# Fitting a nanobody to a charged helical surface

A site that mixes glutamates with arginines poses an awkward chemical problem. A binder has to complement both signs of charge, pay for stripping water from them, and find packing on the few leucines and alanines in between. Here that site lay on the helices of 2-oxo-4-hydroxy-4-carboxy-5-ureidoimidazoline decarboxylase from Actinomycetes, and the binder was a 119-residue nanobody. All structures and binding effects were computed, and none was tested experimentally.

Target sequence: MCVLAGVELSEADLAACCASRRWVAAVGGHRDPAALRAASRRALDELAWADIEEALAAHPRIGERAGGGGREAGWSRGEQSGMDGAAAELREALAEGNRAYEERFGHVFLIRASGRSALEMLAELRERLRNDPETERAVVRRELAEIVDLRLAKLVKESR

Starting nanobody: EVQLVESGGGVVQPGGSLRLSCAASGFTFSDYDMYWYRQAAGIERELIASISPRGFAEYVDSVKGRFTISRDNSENTMYLQMNSLRAEDTGLYYCAAFQLVNGEVNQYWGQGTLVTVSS

Co-folded model of the target and the binder:
């Protein structure tokens, strides 16, 4: 028999997982990890695009080092470990791609970087640059949900 | 009329070698990044290697040291030399071309050439 242990999470802790204030409000107050994860999935499905954009504004570009010592910055640096040792040409191509993506779509290029190399991320950026806006918004929502789910799992583990 | 035509696929034993070619026409080949992708049955295609217009090559970890990408801009052709082939290298191999100019993407795909590594 498994006994569930509650967790206590601040608004700042939750914001490190997803910077949408609507998301933070929707998942705040849950102490059971399973209930928290379920609330997160429901909240993410209900976010308006403006809420998604708010969440995206906290994310650094792929290939740029997240500054600071905060939890979110540390998680961001770890998630991008596939960029370690990337050749200068790859980094330059990613920078060019990021500029083109932001110019076209109006927000940062978001991808779940864990488990992907710099070359794989660049190839996906270049393919996604061809998406129409509606298709790209759906991809962004999927990638955000994956990132949030991973960060929430880390947050719960770190809060024990 | 853009065309990318792969050739050189075939059946080979594990440990063997093959050389693939991708002949390009209908665009300024020397301006494009060129790529090899592969697709095993029932899964999504995966990127395996790239080569820039200036000749800088990059590889995914699974093929580093075994595969060599190259290009001949005078012949509008890209190559993939595949050595030490394994059963998991079996798949349909596609070339692709990519260019980003003034925020606009041009991308073209070939139809693929089949490589079978039979064990």
């Amino acid at each position: 028999m498994c006994v569930l242990a509650g967790v206590e999470l601040s608004e700042a802790d939750l914001a490190a997982c997803c910077a949408s204030r609507r998301w933070v409000a929707a998942v705040g107050g849950h102490r059971d990890p399973a209930a928290l994860r379920a609330a997160s999935r429901r909240a993410l499905d209900e976010l308006a695009w403006a809420d998604i954009e708010e969440a995206l504004a906290a994310h650094p570009r792929i290939g740029e080092r997240a500054g600071g010592g905060g939890r979110e910055a540390g998680w961001s640096r770890g998630e991008q470990s596939g960029m370690d040792g990337a050749a200068a040409e790859l980094r330059e191509a990613l920078a060019e791609g990021n500029r083109a993506y932001e110019e076209r779509f109006g927000h940062v290029f978001l991808i779940r970087a864990s488990g992907r190399s710099a070359l794989e991320m660049l190839a996906e950026l270049r393919e996604r640059l061809r998406n129409d806006p509606e298709t790209e918004r759906a991809v962004v929502r999927r990638e955000l949900a994956e990132i949030v789910d991973l960060r929430l799992a880390k947050l719960v583990k770190e809060s024990r | 009329e853009v065309q990318l035509v792969e050739s050189g696929g075939g059946v080979v034993q594990p440990g063997g070698s093959l050389r693939l070619s991708c002949a390009a026409s209908g665009f300024t080949f020397s301006d494009y990044d060129m790529y090899w992708y592969r697709q095993a049955a029932g899964i999504e295609r995966e990127l395996i290697a790239s080569i820039s217009p200036r000749g800088f090559a990059e590889y995914v970890d699974s093929v580093k040291g075994r595969f060599t990408i190259s290009r001949d801009n005078s012949e509008n052709t890209m190559y993939l030399q595949m050595n030490s082939l394994r059963a998991e290298d079996t798949g349909l191999y596609y070339c692709a071309a990519f260019q980003l100019v003034n925020g606009e993407v041009n991308q073209y795909w070939g139809q693929g050439t089949l490589v079978t590594v039979s064990s």

Numbering runs sequentially along each chain, without an antibody scheme. In the starting model, binder D33, Y35 and F98 surrounded target R126, while binder Y37 and R45 engaged target E127. CDR2 reached target E89 and L119, and CDR3 lay against target E96, A100, L129 and R130. Each candidate was built on, and compared with, the best design so far, called the baseline.

## The CDR3 and CDR2 edges

The first candidate carried N106->E, at a CDR3 asparagine that only grazed target R130. In silico, the swap lowered affinity sharply. The variant could not be placed reliably on the target, so no contacts were available to explain the loss. A nearby arginine was evidently no guarantee that an acid would help.

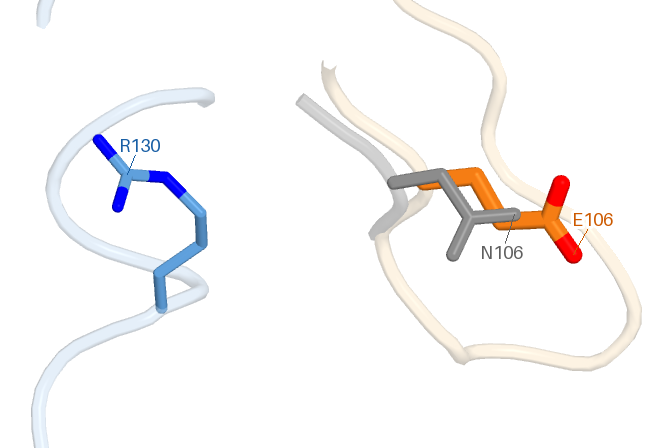
N106->E beside target R130, with the old side chain in gray, the new one in orange and target residues in blue. Here and below, any dashes link polar atoms that lie close in one sampled model; the description keeps to bonds found in a majority of the models.

Y59->I changed a CDR2 tyrosine that brushed target L119. With this swap, the target was predicted to find the binder a looser partner. Isoleucine made the same marginal contact, leaving the result unexplained, although the tyrosine may have supported the nanobody's own structure.

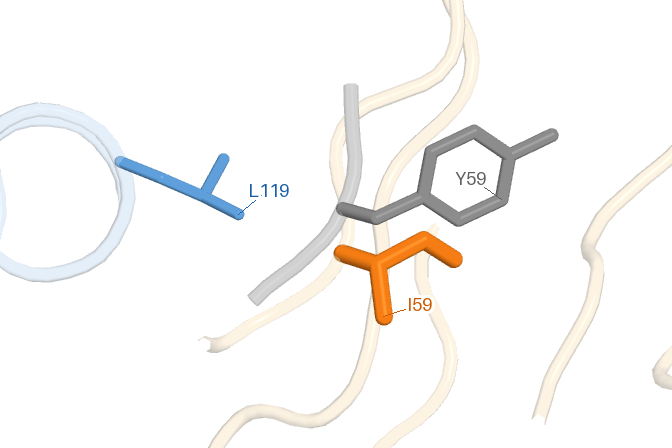
Y59->I shown with target L119.

E58->N replaced the neighboring glutamate, which rested against target L119. Predicted affinity rose, and this candidate became the baseline. Asparagine kept the contact, and binder R54 gained a salt bridge to target E89. A plausible reason was that a neutral side chain cost less to bury beside a leucine than a carboxylate did.

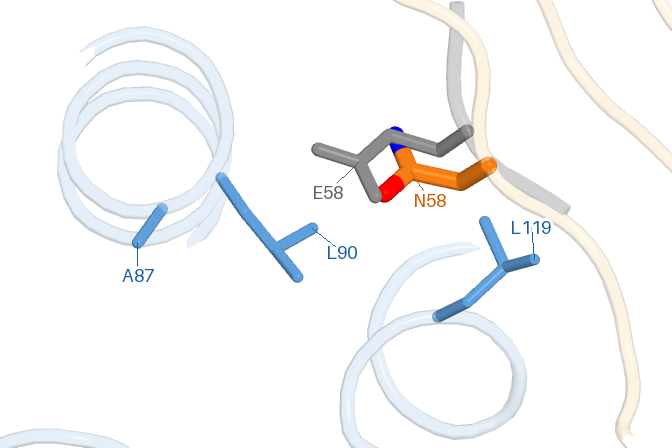
E58->N with target A87, L90 and L119.

## Facing target E89 and the R126 to R130 stretch

Y35->D + F56->L altered a CDR1 tyrosine hydrogen-bonded to target R126 and a CDR2 phenylalanine lying on target G85, A86 and E89. Carrying both, the binder formed a much weaker modelled interaction than the baseline did. D35 scarcely reached R126, and L56 retained only E89. New packing of binder D33 on target R126 and binder L47 on target A123 did not compensate. Either shortened side chain could have been responsible.

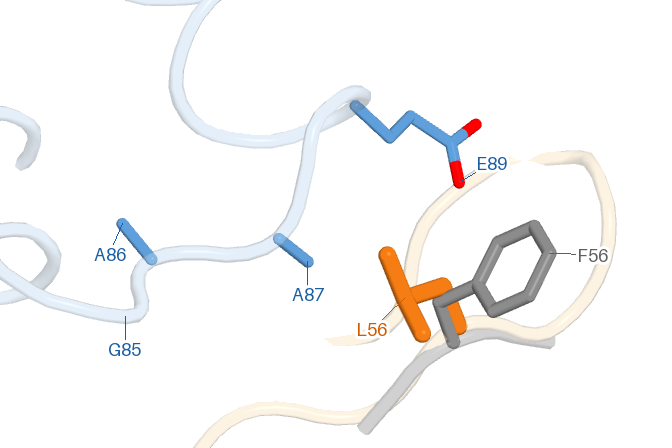
F56->L with target G85, A86, A87 and E89.

F56->N + V105->P changed that same phenylalanine along with a CDR3 valine that sat against target L129 and R130. Modelled in the complex, the variant was seemingly a stronger binder, and both swaps were kept. N56 lay against target E89 and hydrogen-bonded to it, while P105 preserved the valine's packing. The amide may have suited the glutamate, or proline may have stiffened the loop, but neither effect was isolated.

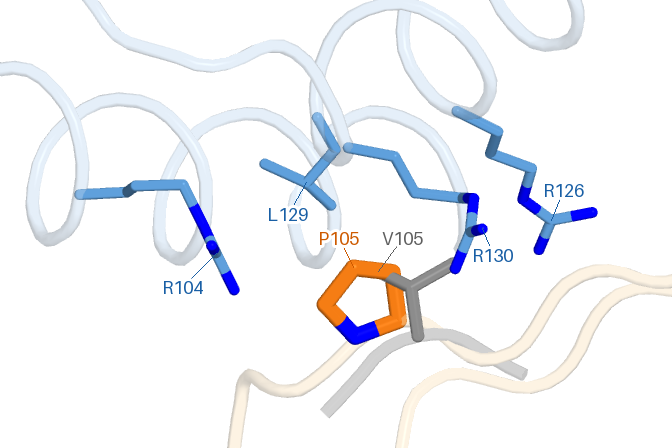
V105->P with target R104, R126, L129 and R130.

Q107->W replaced a CDR3 glutamine that leaned on target R130. The computed complex seemed more tightly bound, and the swap joined the baseline. Tryptophan spread across target R126, E127 and R130 and hydrogen-bonded to the R126 backbone. Its broad ring probably exploited the nonpolar stems of these charged residues, while its NH supplied a donor.

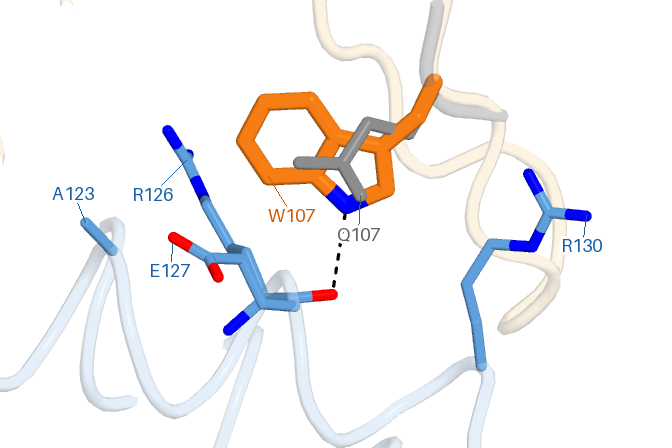
Q107->W with target A123, R126, E127 and R130.

## Around the target's arginines

E104->Q changed a CDR3 glutamate that formed a salt bridge with target R104. In silico, affinity was essentially unaltered, and the baseline stood. Glutamine made no lasting target contact, suggesting that the bridge had been worth little, as is common when water competes for both charges.

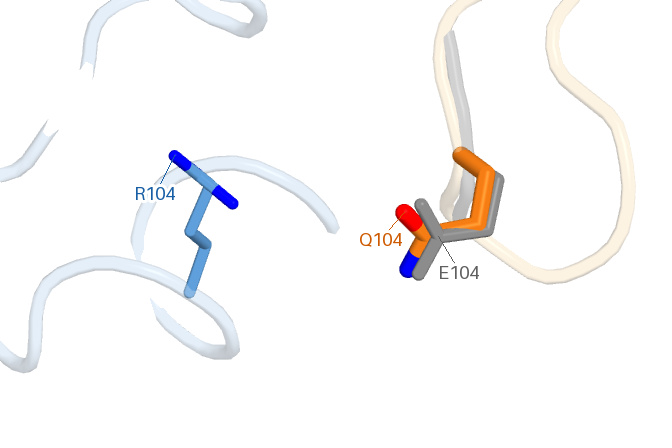
Binder E104->Q opposite target R104.

Y35->P returned to the tyrosine hydrogen-bonded to target R126. The target was predicted to find this variant a looser partner. Proline held no persistent contact, and binder L47 lost its packing on target E120, although binder D33 gained packing on R126. Proline lacked the tyrosine's reach and hydroxyl, and may also have disturbed the backbone.

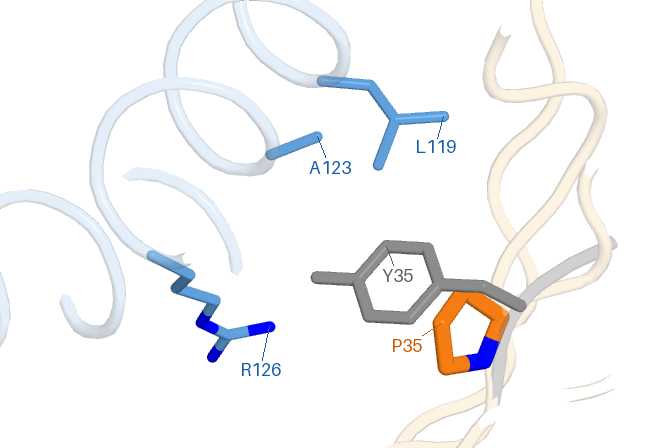
Y35->P with target L119, A123 and R126.

E104->D shortened the binder acid paired with target R104. Computed affinity stayed level with the baseline, so glutamate remained. Aspartate preserved the salt bridge. Since keeping and losing the bridge gave similar results, this pairing probably contributed little.

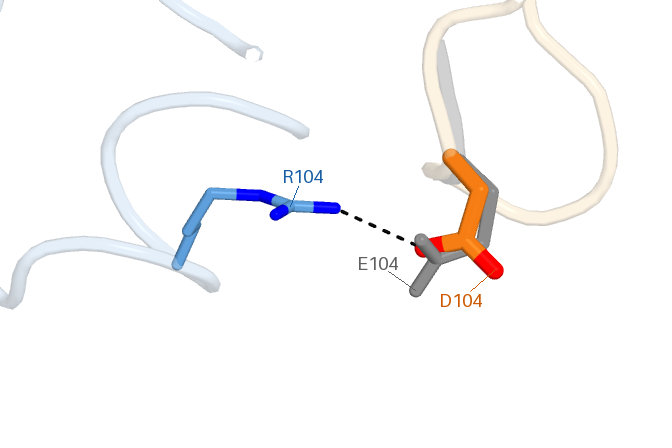
Binder E104->D opposite target R104.

D33->L replaced the CDR1 aspartate that formed a salt bridge with target R126. Carrying leucine, the binder had a far weaker predicted interaction than the baseline. No dependable bound arrangement emerged, so new contacts could not be read. The likely cause was that R126, surrounded by binder side chains, had lost its countercharge.

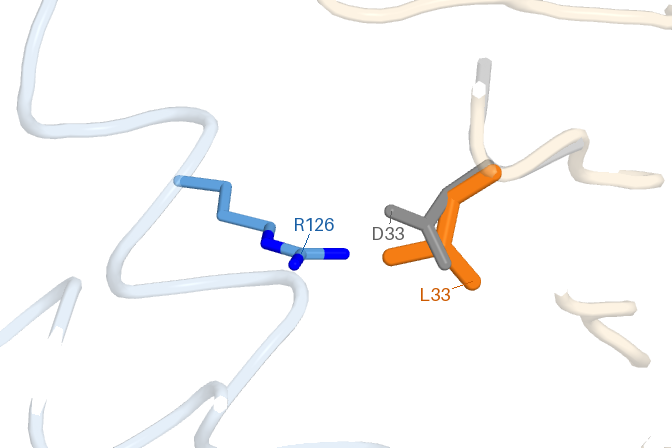
D33->L laid onto the earlier design's pose, beside target R126.

N56->F + W107->Q restored two starting residues. Binder N56 had hydrogen-bonded to target E89, and W107 had covered target R126, E127 and R130. The modelled complex seemed more loosely bound. F56 regained target G85 and A86 but offered E89 no hydrogen bond, and Q107 touched only R130. The loss agreed with the earlier gain from tryptophan alone, and left the role of position 56 unsettled.

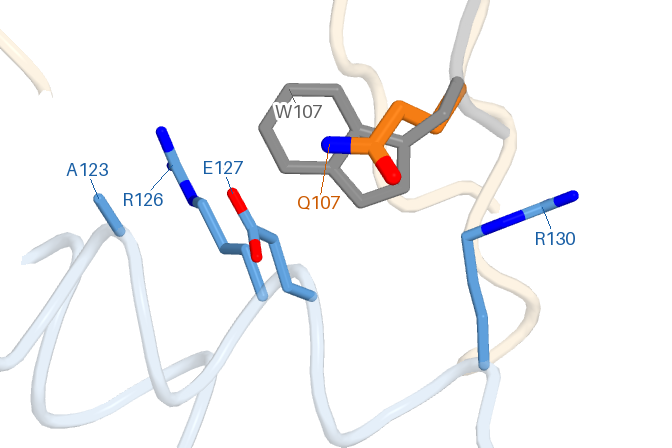
W107->Q with target A123, R126, E127 and R130.

Y35->E put an acid in place of the tyrosine hydrogen-bonded to target R126. Predicted affinity fell steeply. Glutamate did form a salt bridge with R126, and binder L47 picked up target A123. However, binder Y37 lost its hydrogen bond to target E127, and binder L47 and L100 lost their packing on target E120 and A100, respectively. Together with the aspartate and proline variants, this suggested that tyrosine's shape helped seat the surrounding interface in a way that charge could not replace.

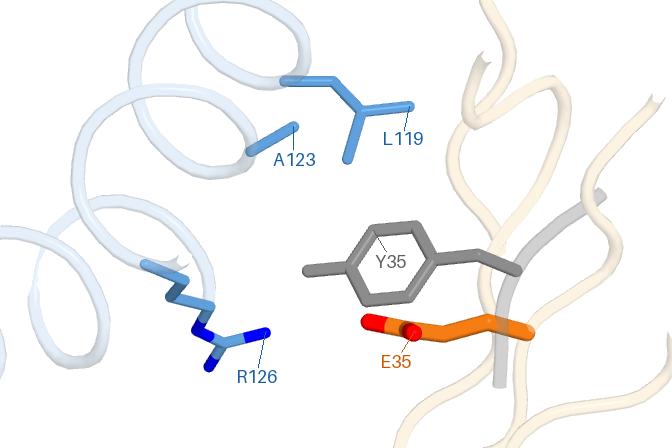
Y35->E with target L119, A123 and R126.

## The loops along target E89 to R104

G103->H added a side chain at a CDR3 glycine that skimmed target A100 and R104. In the model, the variant was seemingly no different as a binder, and it was not adopted. Histidine lay against target R99, A100 and E103 and hydrogen-bonded to E103, while binder E104 lost its bridge to target R104. The new contacts may have only repaid the cost of displacing water and adjusting the loop.

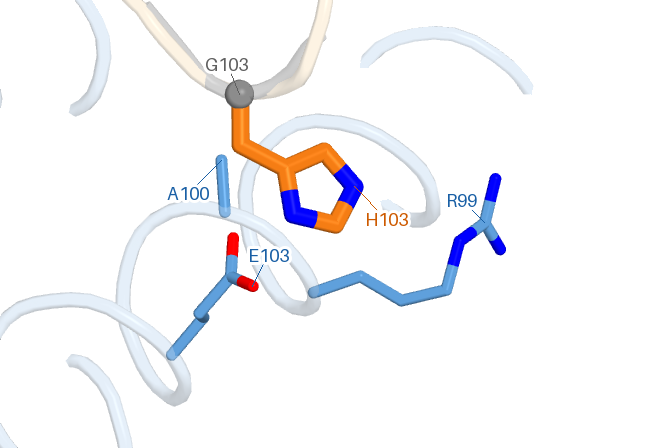
G103->H with target R99, A100 and E103.

R54->G removed the CDR2 arginine paired with target E89. The computed complex seemed just as tightly bound, and the baseline was retained. Glycine had no stable contact with the target. That bridge therefore looked dispensable, and was a doubtful explanation for the earlier gain from E58->N.

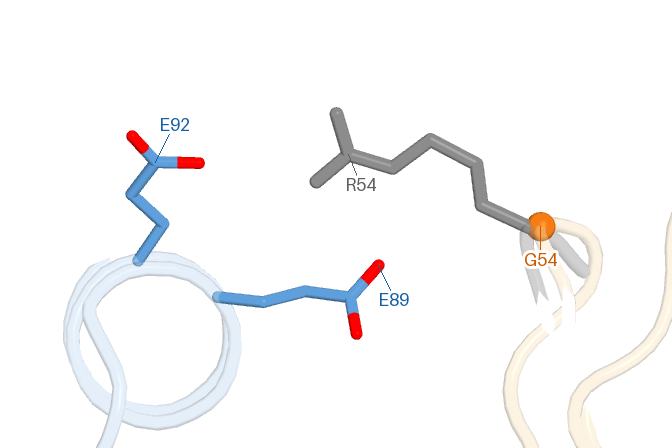
R54->G with target E89 and E92.

N56->D + N58->P changed two CDR2 asparagines, the first hydrogen-bonded to target E89 and the second nestled against target L90 and L119. In silico, the pair left affinity about the same, and neither swap was kept. D56 still touched E89 despite their like charges, and P58 retained only L119. This edge appeared tolerant, though opposing effects could have cancelled.

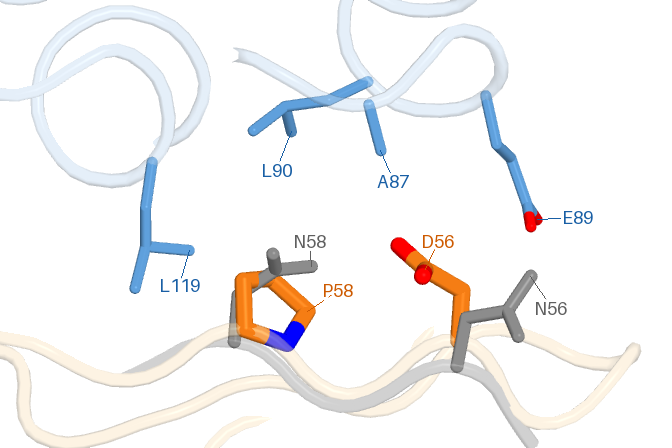
N56->D + N58->P with target A87, E89, L90 and L119.

## The whole interface

The best design carried E58->N + F56->N + V105->P + Q107->W. It was predicted to bind far better than the starting nanobody, and its interface was modelled with confidence.

Final sequence: EVQLVESGGGVVQPGGSLRLSCAASGFTFSDYDMYWYRQAAGIERELIASISPRGNANYVDSVKGRFTISRDNSENTMYLQMNSLRAEDTGLYYCAAFQLVNGEPNWYWGQGTLVTVSS

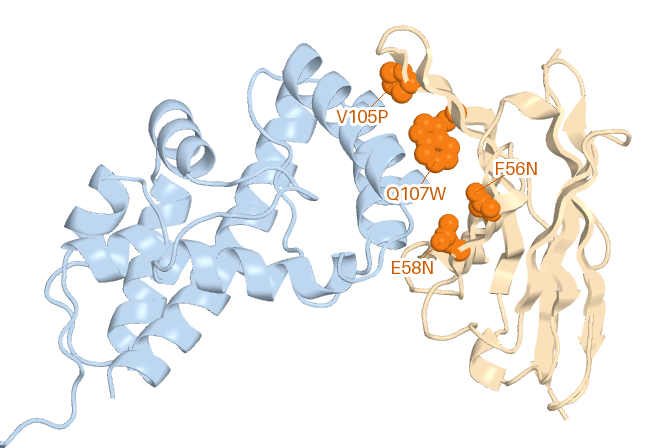
The whole final complex, with the target in pale blue, the binder in pale orange and side chains that differ from the start as orange spheres.

The predictions favored a binder organized around target R126, with an aspartate at binder position 33 to pair with it, a tyrosine at 35 to hydrogen-bond to it, and a tryptophan at 107 to cover it along with target E127 and R130. Binder Y37, R45, L47, S52, V60, F98 and L100 also contacted the target, but their individual importance went untested.

At the edges, the models preferred neutral asparagine to glutamate at binder position 58, beside target L119. Binder N56 and P105 were favored as a pair. Positions 54, 103 and 104 tolerated the swaps tried without rewarding them.

The predictions argued against trading binder D33 for a hydrophobic residue, replacing Y35 with an acid or proline, and introducing I59 or E106, even though those last two positions hardly met the target. On this highly charged surface, they favored keeping the central ion pair and adding well-fitted neutral contacts over simply adding salt bridges.